# Fitting a helical minibinder to a Tudor domain-containing protein

How does a small binder cover exposed aromatic rings while satisfying the charges and backbone groups around them? Burying a ring is generally favorable, but a polar group stripped of water needs a new partner. This site on a Tudor domain-containing protein from Rudanella poses both problems, with tyrosines and a phenylalanine near a strand and an acidic tail.

Target sequence: MRQAITRDQLFEGAVVLYDGQERYTAIVQSVGKEQVCLLDIYGFCEERSTYSELRPCAISHYTLCRLGFRETEPLSTCYTMVLQTGRRPVSLYRKDRVWVLQIEANVVYVESLHQLQLVIWSLTGVMLKPMPAQPELEDDLINY

Starting binder, 68 residues: MVTERQLKRAIEIAQKLIKIYGIDLKTKEGRKEAIKYFKMVFYSYLNIHSPELWEKAKKVFKKEVLNQ

Structure prediction before any mutation:
């Protein structure tokens, strides 16, 4: 069924899939003992959920751009960014249905957005959080 | 795979963004930009990664929001 999200994987700013009364992409606002407070990725709906209602959020172009990644070329499966702290370059590319994260000599496989955020945090101390939606940055994907 | 409820919510989110950003649906350019907002919402908010489902959703959005 997909890997379950455990309490120790969650943090303020994590991007997850809420799959309770409704199903949508959400940002964790706070992590409680039994409940998680969520805000949808566009900031319109708040929700209190249990851990059992949370699913990994698949990595996609639009969500990567919200974290500060940019395509290296249009329609590529390769994304890059430079972390604001330390100016460290980060590469992320799709290979055989998995995502490969590369930061310097570290190569790590990630499957979901919150895992990507956690790995970057553990390796660099930088917690990527979603920026406000900026549709002008997404022009190239509209034509697919 | 995409329920009517999910689609309705994605359309509502897109309409809110259109209103917030002042997209003029009376112009061809505005209608094209509205589709960009809906596409962004469809793939990000619903977290659905199917071009086939997107094309179906796009037709519903055009009919219901853009009268096309």

All structures and changes in binding described here are computed predictions, not measurements.

Initially, the binder's first helix sets Ile13 and Leu17 against target Tyr42 and Phe44, while its Arg5 and Arg9 pair with target Glu22. The end of its second helix makes backbone hydrogen bonds to target Arg23 and Thr25. Each variant carries substitutions in the binder and is compared with the reference, the best design so far.

## p.Tyr43His/p.His49Phe

The variant p.Tyr43His/p.His49Phe gives a predicted gain in binding. In helix 2, histidine rests against target Tyr62, as tyrosine did. In the following loop, Phe49 packs against target Ser60, which histidine only grazed, and binder Glu33 picks up target Ile142. Closer loop packing may help, although neither substitution is tested alone. Both enter the reference.

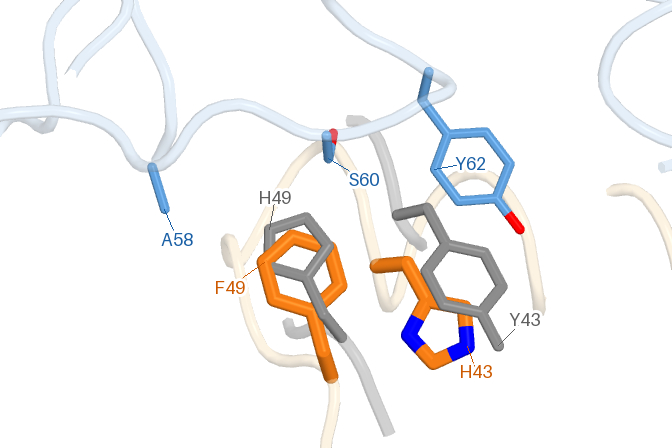
The p.Tyr43His/p.His49Phe sites, with old side chains gray, new ones orange, and target Ala58, Ser60 and Tyr62 blue. Throughout, dashed lines are the polar contacts of just the one model drawn; the text goes by what most predictions agree on, which may be fewer bonds.

## p.Arg9His/p.Tyr45Met

With p.Arg9His/p.Tyr45Met, the design is expected to be a much weaker binder. Met45 in helix 2 keeps tyrosine's backbone bonds to target Thr25 and its packing against Tyr24, Asp40 and Tyr42. Position 9 in helix 1 trades glancing contacts with target Glu22 and Cys45 for Tyr24. A flexible chain may replace a flat ring poorly, even with the same neighbors.

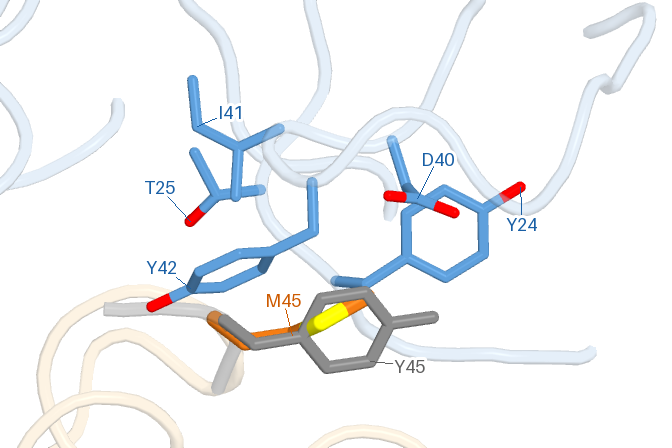
The p.Tyr45Met substitution among target Tyr24, Thr25, Asp40 and Tyr42.

## p.Arg5Leu/p.Leu46Lys

The pair p.Arg5Leu/p.Leu46Lys is predicted to diminish binding sharply. Leucine cannot reproduce the salt bridge from binder Arg5 to target Glu22, and lysine puts a positive charge where the binder backbone meets target Arg23. Either could hurt, but the variant has no reliable docked structure to inspect.

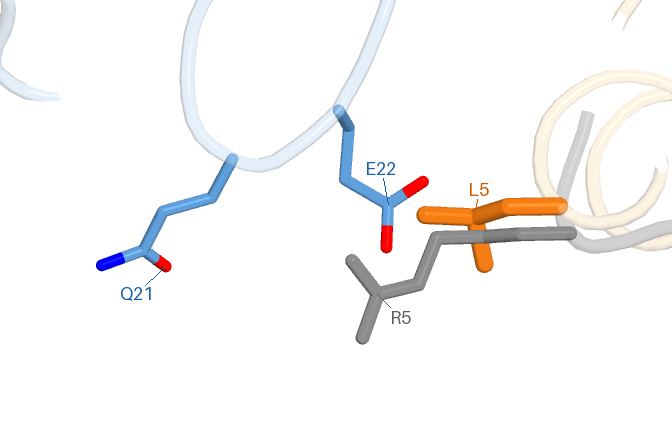
The p.Arg5Leu substitution, laid onto the earlier design's pose, near target Gln21 and Glu22.

## p.Met40Gln/p.Phe49Asp

By the model, p.Met40Gln/p.Phe49Asp is less likely to bind. Met40 in helix 2 touches target Tyr42, Tyr62, Glu138, Leu141 and Ile142. In a shifted pose, Gln40 keeps Tyr62, reaches target Ala133 and bonds through its backbone to Tyr42. Asp49 loses the packing against target Ser60 and finds no lasting partner, so the cost could lie at either position.

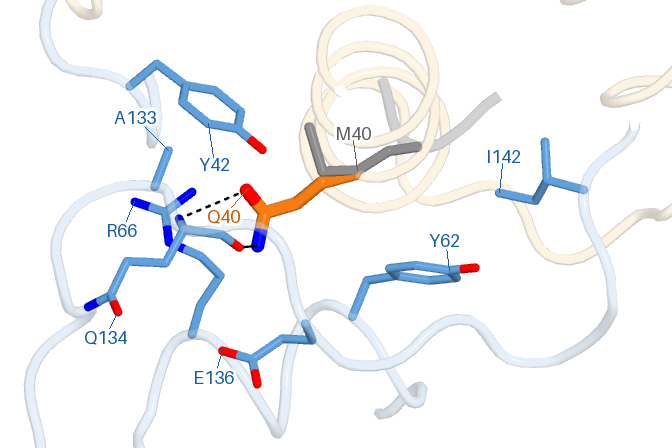
The p.Met40Gln substitution with target residues including Tyr42, Tyr62 and Ala133.

## p.Leu17Glu/p.Met40Ala

A large predicted loss follows p.Leu17Glu/p.Met40Ala. Binder Glu17 retains target Tyr42 but loses Phe44, while Ala40 keeps only target Tyr62. The binder moves, and its Ile20 also leaves Phe44. Placing a charge beside aromatic rings while shortening another side chain plausibly undermines the nonpolar interface.

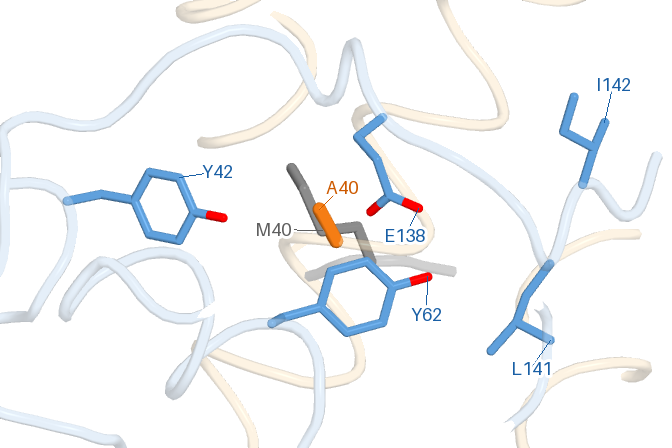
The p.Met40Ala substitution with target Tyr42, Tyr62, Glu138, Leu141 and Ile142.

## p.Arg5Ala/p.Leu46Phe

The model makes p.Arg5Ala/p.Leu46Phe far less likely to bind. Alanine removes the charge that pairs with target Glu22, and phenylalanine adds bulk at the end of helix 2, near target Arg23. The binder cannot be placed with confidence, so these explanations remain tentative.

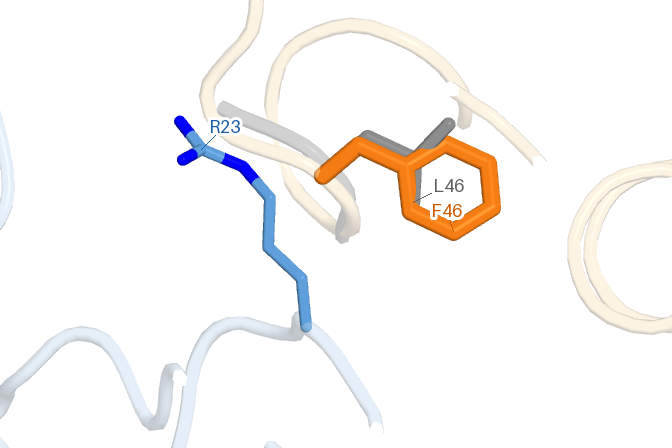
The p.Leu46Phe substitution beside target Arg23.

## p.Tyr21His/p.His43Ile

Together, p.Tyr21His/p.His43Ile are predicted to boost binding. His21 in helix 1 preserves tyrosine's contact with target Pro135 and hydrogen bond to Glu138, and adds a bond to Asp139. Ile43 gives up target Tyr62 and merely brushes Ser60, while binder Phe49 gains target Ala58. A compact hydrogen-bonding ring may suit the acidic tail, though the credit cannot be divided. Both substitutions are carried forward.

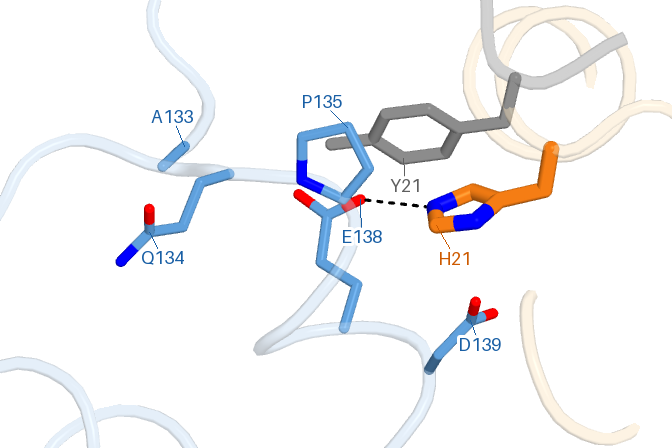
The p.Tyr21His substitution near target Pro135, Glu138 and Asp139.

## p.Gln6Leu/p.Met40Phe

For p.Gln6Leu/p.Met40Phe, the predicted loss is large. Leu6 in helix 1 lies against target Arg23, as glutamine did, and Phe40 retains methionine's partners except target Ile142. The salt bridge to target Glu22 passes from binder Arg5 to Arg9. A rigid ring may fit position 40 poorly, but these modest changes hardly explain the size of the effect.

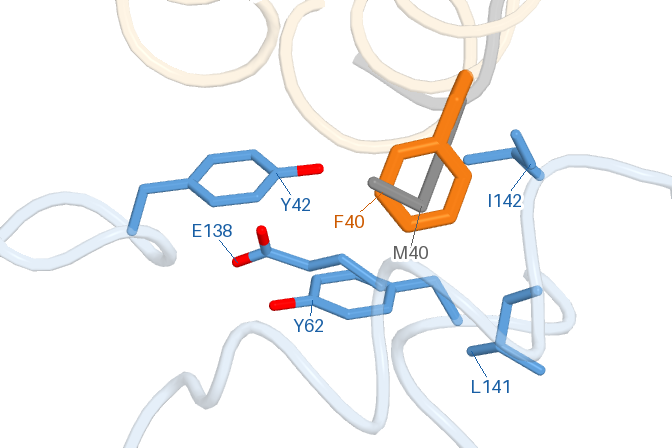
The p.Met40Phe substitution amid target Tyr42, Tyr62, Glu138, Leu141 and Ile142.

## p.Arg9Tyr/p.Glu33Asp

The variant p.Arg9Tyr/p.Glu33Asp is expected to be a weaker binder. Tyr9 packs against target Glu22 but lacks arginine's complementary charge. In helix 2, the shorter Asp33 escapes a close approach to the like-charged target Asp139, yet nearly loses Ile142. Relief of repulsion may not repay the lost charge and packing.

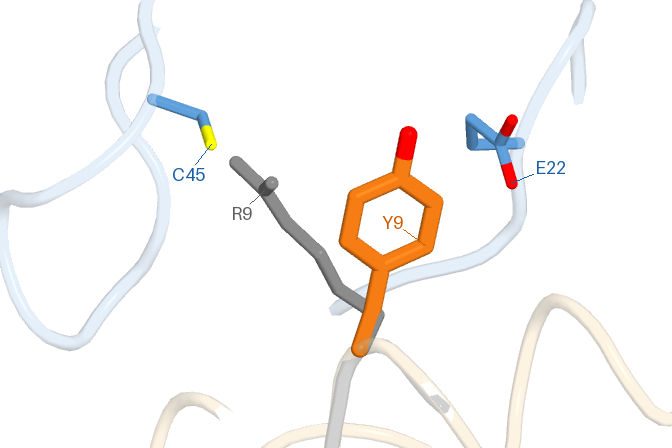
The p.Arg9Tyr substitution beside target Glu22 and Cys45.

## p.Lys36Leu/p.Leu46Tyr

Binding is predicted to diminish greatly with p.Lys36Leu/p.Leu46Tyr. Position 36 in helix 2 still touches target Ile142, and Tyr46 adds packing against target Arg23 while keeping the backbone bond. Elsewhere, binder Arg5 loses its salt bridge and binder Met40 leaves Ile142. A new local contact can accompany a poorer interface overall.

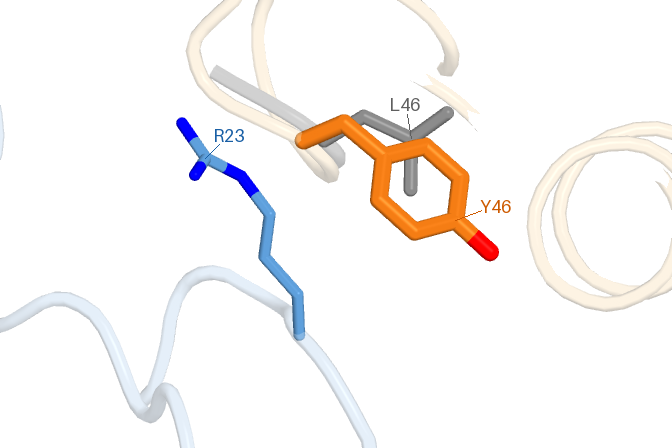
The p.Leu46Tyr substitution next to target Arg23.

## p.Gln6Glu/p.Met40Gln

The combination p.Gln6Glu/p.Met40Gln is expected to make a stronger binder. Glu6 stays against target Arg23, now with an opposite charge. Gln40 gives up methionine's tail contacts, keeps target Tyr62 and hydrogen-bonds to Tyr42. Binder Arg9 gains a salt bridge to target Glu22, binder Glu33 and Lys36 meet target Leu137, and binder His21 loses its bond to Glu138 in the tail.

Both substitutions join the reference. Since Gln40 earlier accompanies a predicted loss alongside Asp49, its partner substitution or the surrounding sequence evidently matters.

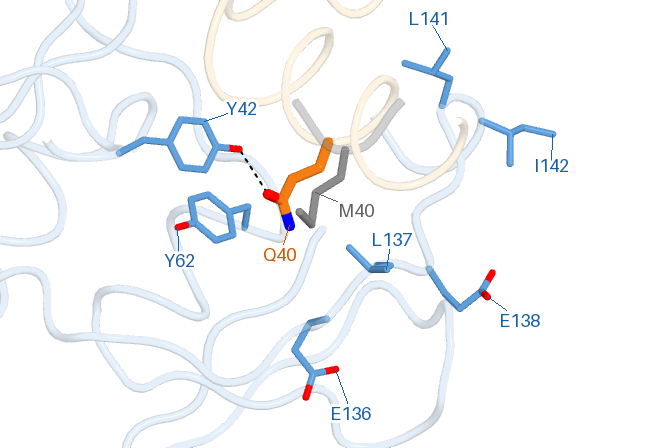
The p.Met40Gln substitution with target residues including Tyr42, Tyr62 and Leu137.

## p.Lys16Met/p.Asn47Phe

A steep predicted loss comes with p.Lys16Met/p.Asn47Phe, and no dependable pose emerges. In the reference, binder Lys16 lies against target Phe44. The loop residue Asn47 hydrogen-bonds to target Arg2, Arg23 and the Ala58 backbone, reaching Arg23 through its own backbone. Phenylalanine lacks the side-chain amide, which probably disrupts this network.

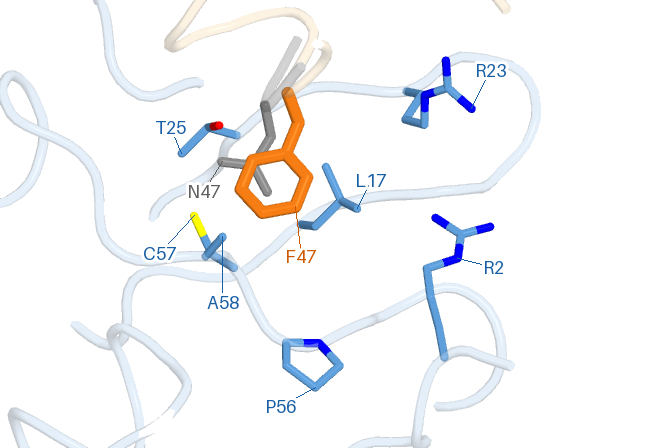
The p.Asn47Phe substitution among target Arg2, Arg23, Cys57 and Ala58.

## p.Lys36Ala/p.Tyr45Leu

The model rates p.Lys36Ala/p.Tyr45Leu less likely to bind. Ala36 touches target Ile142 but forfeits lysine's packing with Leu137 and salt bridge to Glu138. Leu45 preserves the backbone bonds to target Thr25 and contacts with Tyr24 and Tyr42, but no longer reaches Asp40. Both smaller side chains lose a polar partner, a possible source of the cost.

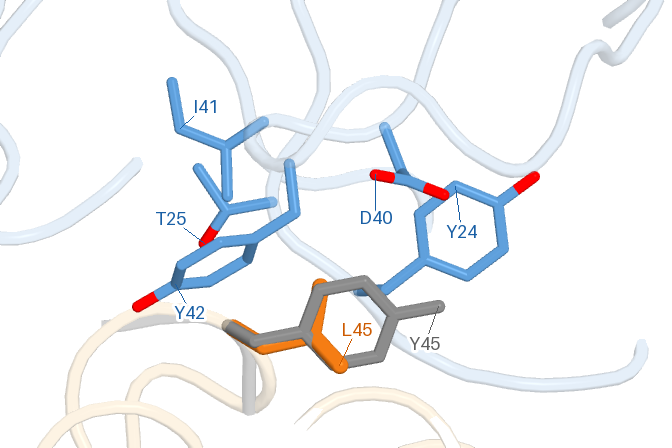
The p.Tyr45Leu substitution with target Tyr24, Thr25, Asp40 and Tyr42.

## p.Ile43Leu/p.Ile48Trp

A far weaker binder is expected from p.Ile43Leu/p.Ile48Trp. In the current reference, binder Ile43 nestles against target Asp139, Leu141 and Tyr144, while Ile48 in the binder loop only skims target Arg23 and Leu141. Altered branching or tryptophan's bulk may disturb this corner, but the variant's placement is too uncertain to tell.

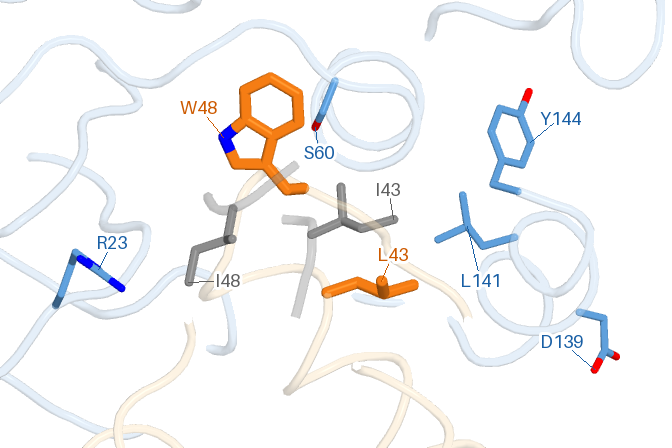
The p.Ile43Leu/p.Ile48Trp sites near target Arg23, Ser60, Asp139, Leu141 and Tyr144.

## p.Leu46Val/p.Ser50Ala

The substitutions p.Leu46Val/p.Ser50Ala bring a large predicted loss, with no trustworthy bound arrangement. Ser50 in the binder loop has only marginal contact with target Leu141, whereas Leu46 makes the backbone bond to target Arg23. Valine branches close to the backbone and could distort this helix end, although serine may also support the loop.

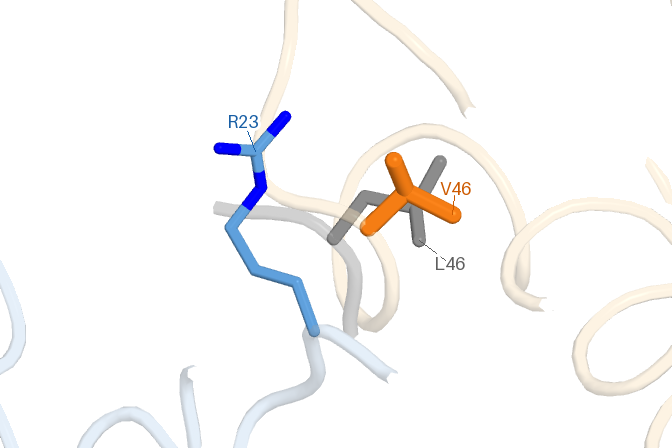
The p.Leu46Val substitution alongside target Arg23.

## p.Ile20Leu/p.Leu46Ile

With p.Ile20Leu/p.Leu46Ile, binding is much less likely by the model, and the docking is unresolved. Binder Ile20 normally touches target Phe44, and Leu46 bonds to target Arg23. Both substitutions exchange isomers, which points to shape or backbone preference, since size and charge stay constant.

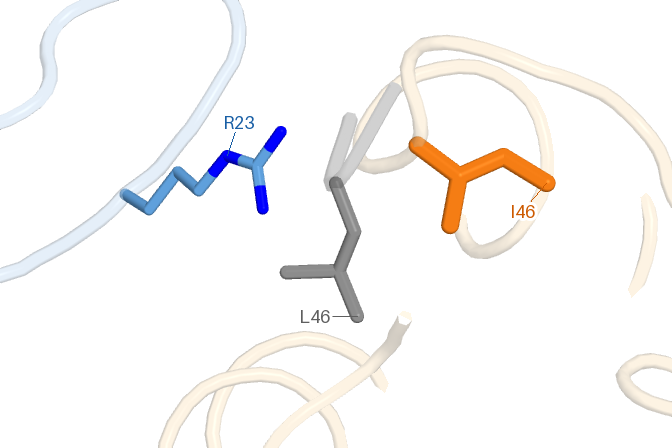
The p.Leu46Ile substitution near target Arg23.

## p.Arg5Lys/p.Gln40Met

The pair p.Arg5Lys/p.Gln40Met is predicted to diminish binding. Lys5 maintains the salt bridge to target Glu22. Met40 recovers its tail contacts but loses glutamine's hydrogen bond to target Tyr42, while binder Glu33 and Lys36 leave target Leu137 and binder Ile20 leaves target Phe44. This fits a preference for glutamine in this setting, though lysine may also be an imperfect stand-in for arginine.

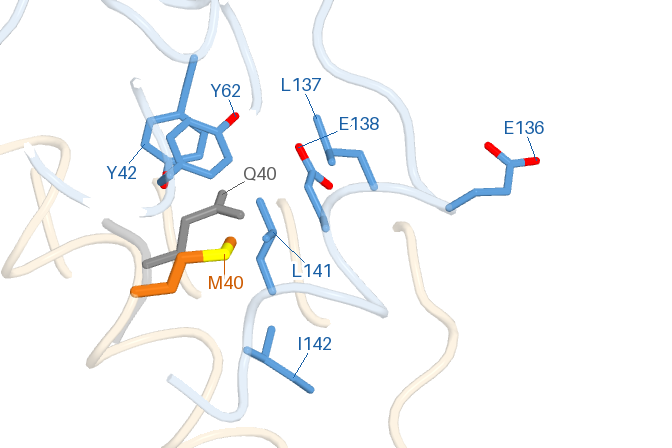
The p.Gln40Met substitution with target Tyr42, Tyr62, Leu137, Leu141 and Ile142.

## p.Thr27Ser/p.Asn47Gly

The predicted loss for p.Thr27Ser/p.Asn47Gly is severe, and the binder finds no well-defined position. Its Thr27 sits in a loop without a persistent target partner, so suspicion falls on position 47. Glycine removes the amide that bonds to target Arg2 and Ala58 and loosens the backbone. An effect of Ser27 on folding remains possible.

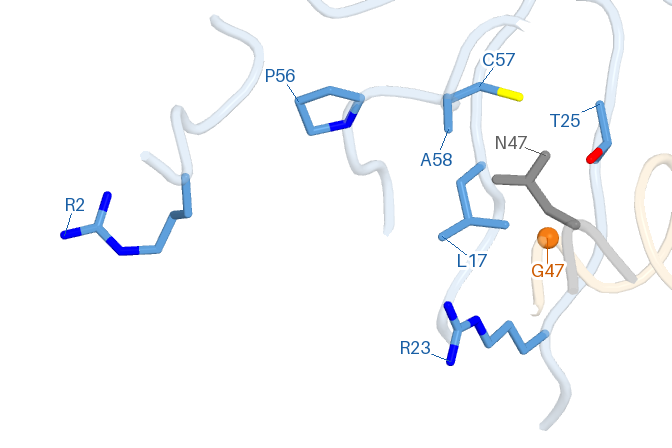
The p.Asn47Gly substitution near target Arg2, Arg23, Cys57 and Ala58.

## p.Arg5His/p.Arg9Tyr

The variant p.Arg5His/p.Arg9Tyr is expected to bind much more weakly. Both reference arginines form salt bridges with target Glu22, and neither replacement is normally positive at neutral pH. Losing that attraction is a reasonable explanation, though no credible pose is available to confirm it.

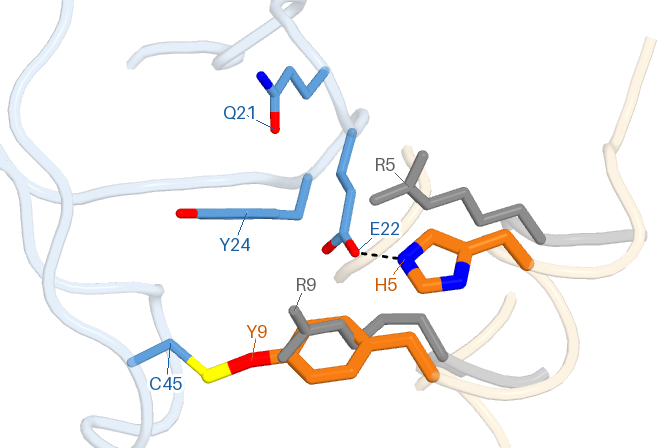
The p.Arg5His/p.Arg9Tyr sites with target Gln21, Glu22, Tyr24 and Cys45.

## The resulting design

The best design overall is p.Gln6Glu/p.Tyr21His/p.Met40Gln/p.Tyr43Ile/p.His49Phe. It shows a large predicted gain over the start, and its interface is modelled with confidence.

Final sequence: MVTERELKRAIEIAQKLIKIHGIDLKTKEGRKEAIKYFKQVFISYLNIFSPELWEKAKKVFKKEVLNQ

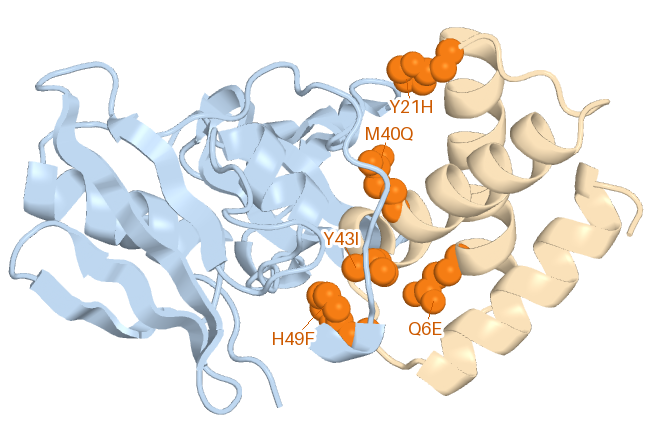
The final complex, with the target pale blue, the binder pale orange and side chains that differ from the start as orange spheres.

## What this target wants from a binder

Because the substitutions come in pairs, preferences at single positions are inferences. On helix 1, the predictions favor arginines at 5 and 9 facing target Glu22, and glutamate at 6 beside target Arg23. Binder Ile13, Leu17 and Ile20, together with Lys16, cover the aromatic patch of target Tyr42 and Phe44.

On helix 2, they favor glutamine at 40, in company with Glu6, to hydrogen-bond with target Tyr42, and tyrosine at 45 to span target Tyr24, Asp40 and Tyr42 while its backbone bonds to Thr25. Binder Lys36 and Ile43 offer charge and nonpolar surface to the target's tail. Tail contacts vary between designs, so they are less secure guides: binder His21 arrives with a predicted gain but is not among the final contacts.

Around the end of that helix, the predictions favor leucine at 46, asparagine's small amide at 47, and a nonpolar ring at 49 against target Ala58, Ser60 and Tyr144. Every variant replacing Leu46 or Asn47 suffers a large predicted loss, even though Leu46 meets the target only through its backbone. The predictions also argue against removing the positive charges at binder positions 5 and 9, placing acids at 17 or 49, using alanine or phenylalanine at 40, and giving up the ring at 45.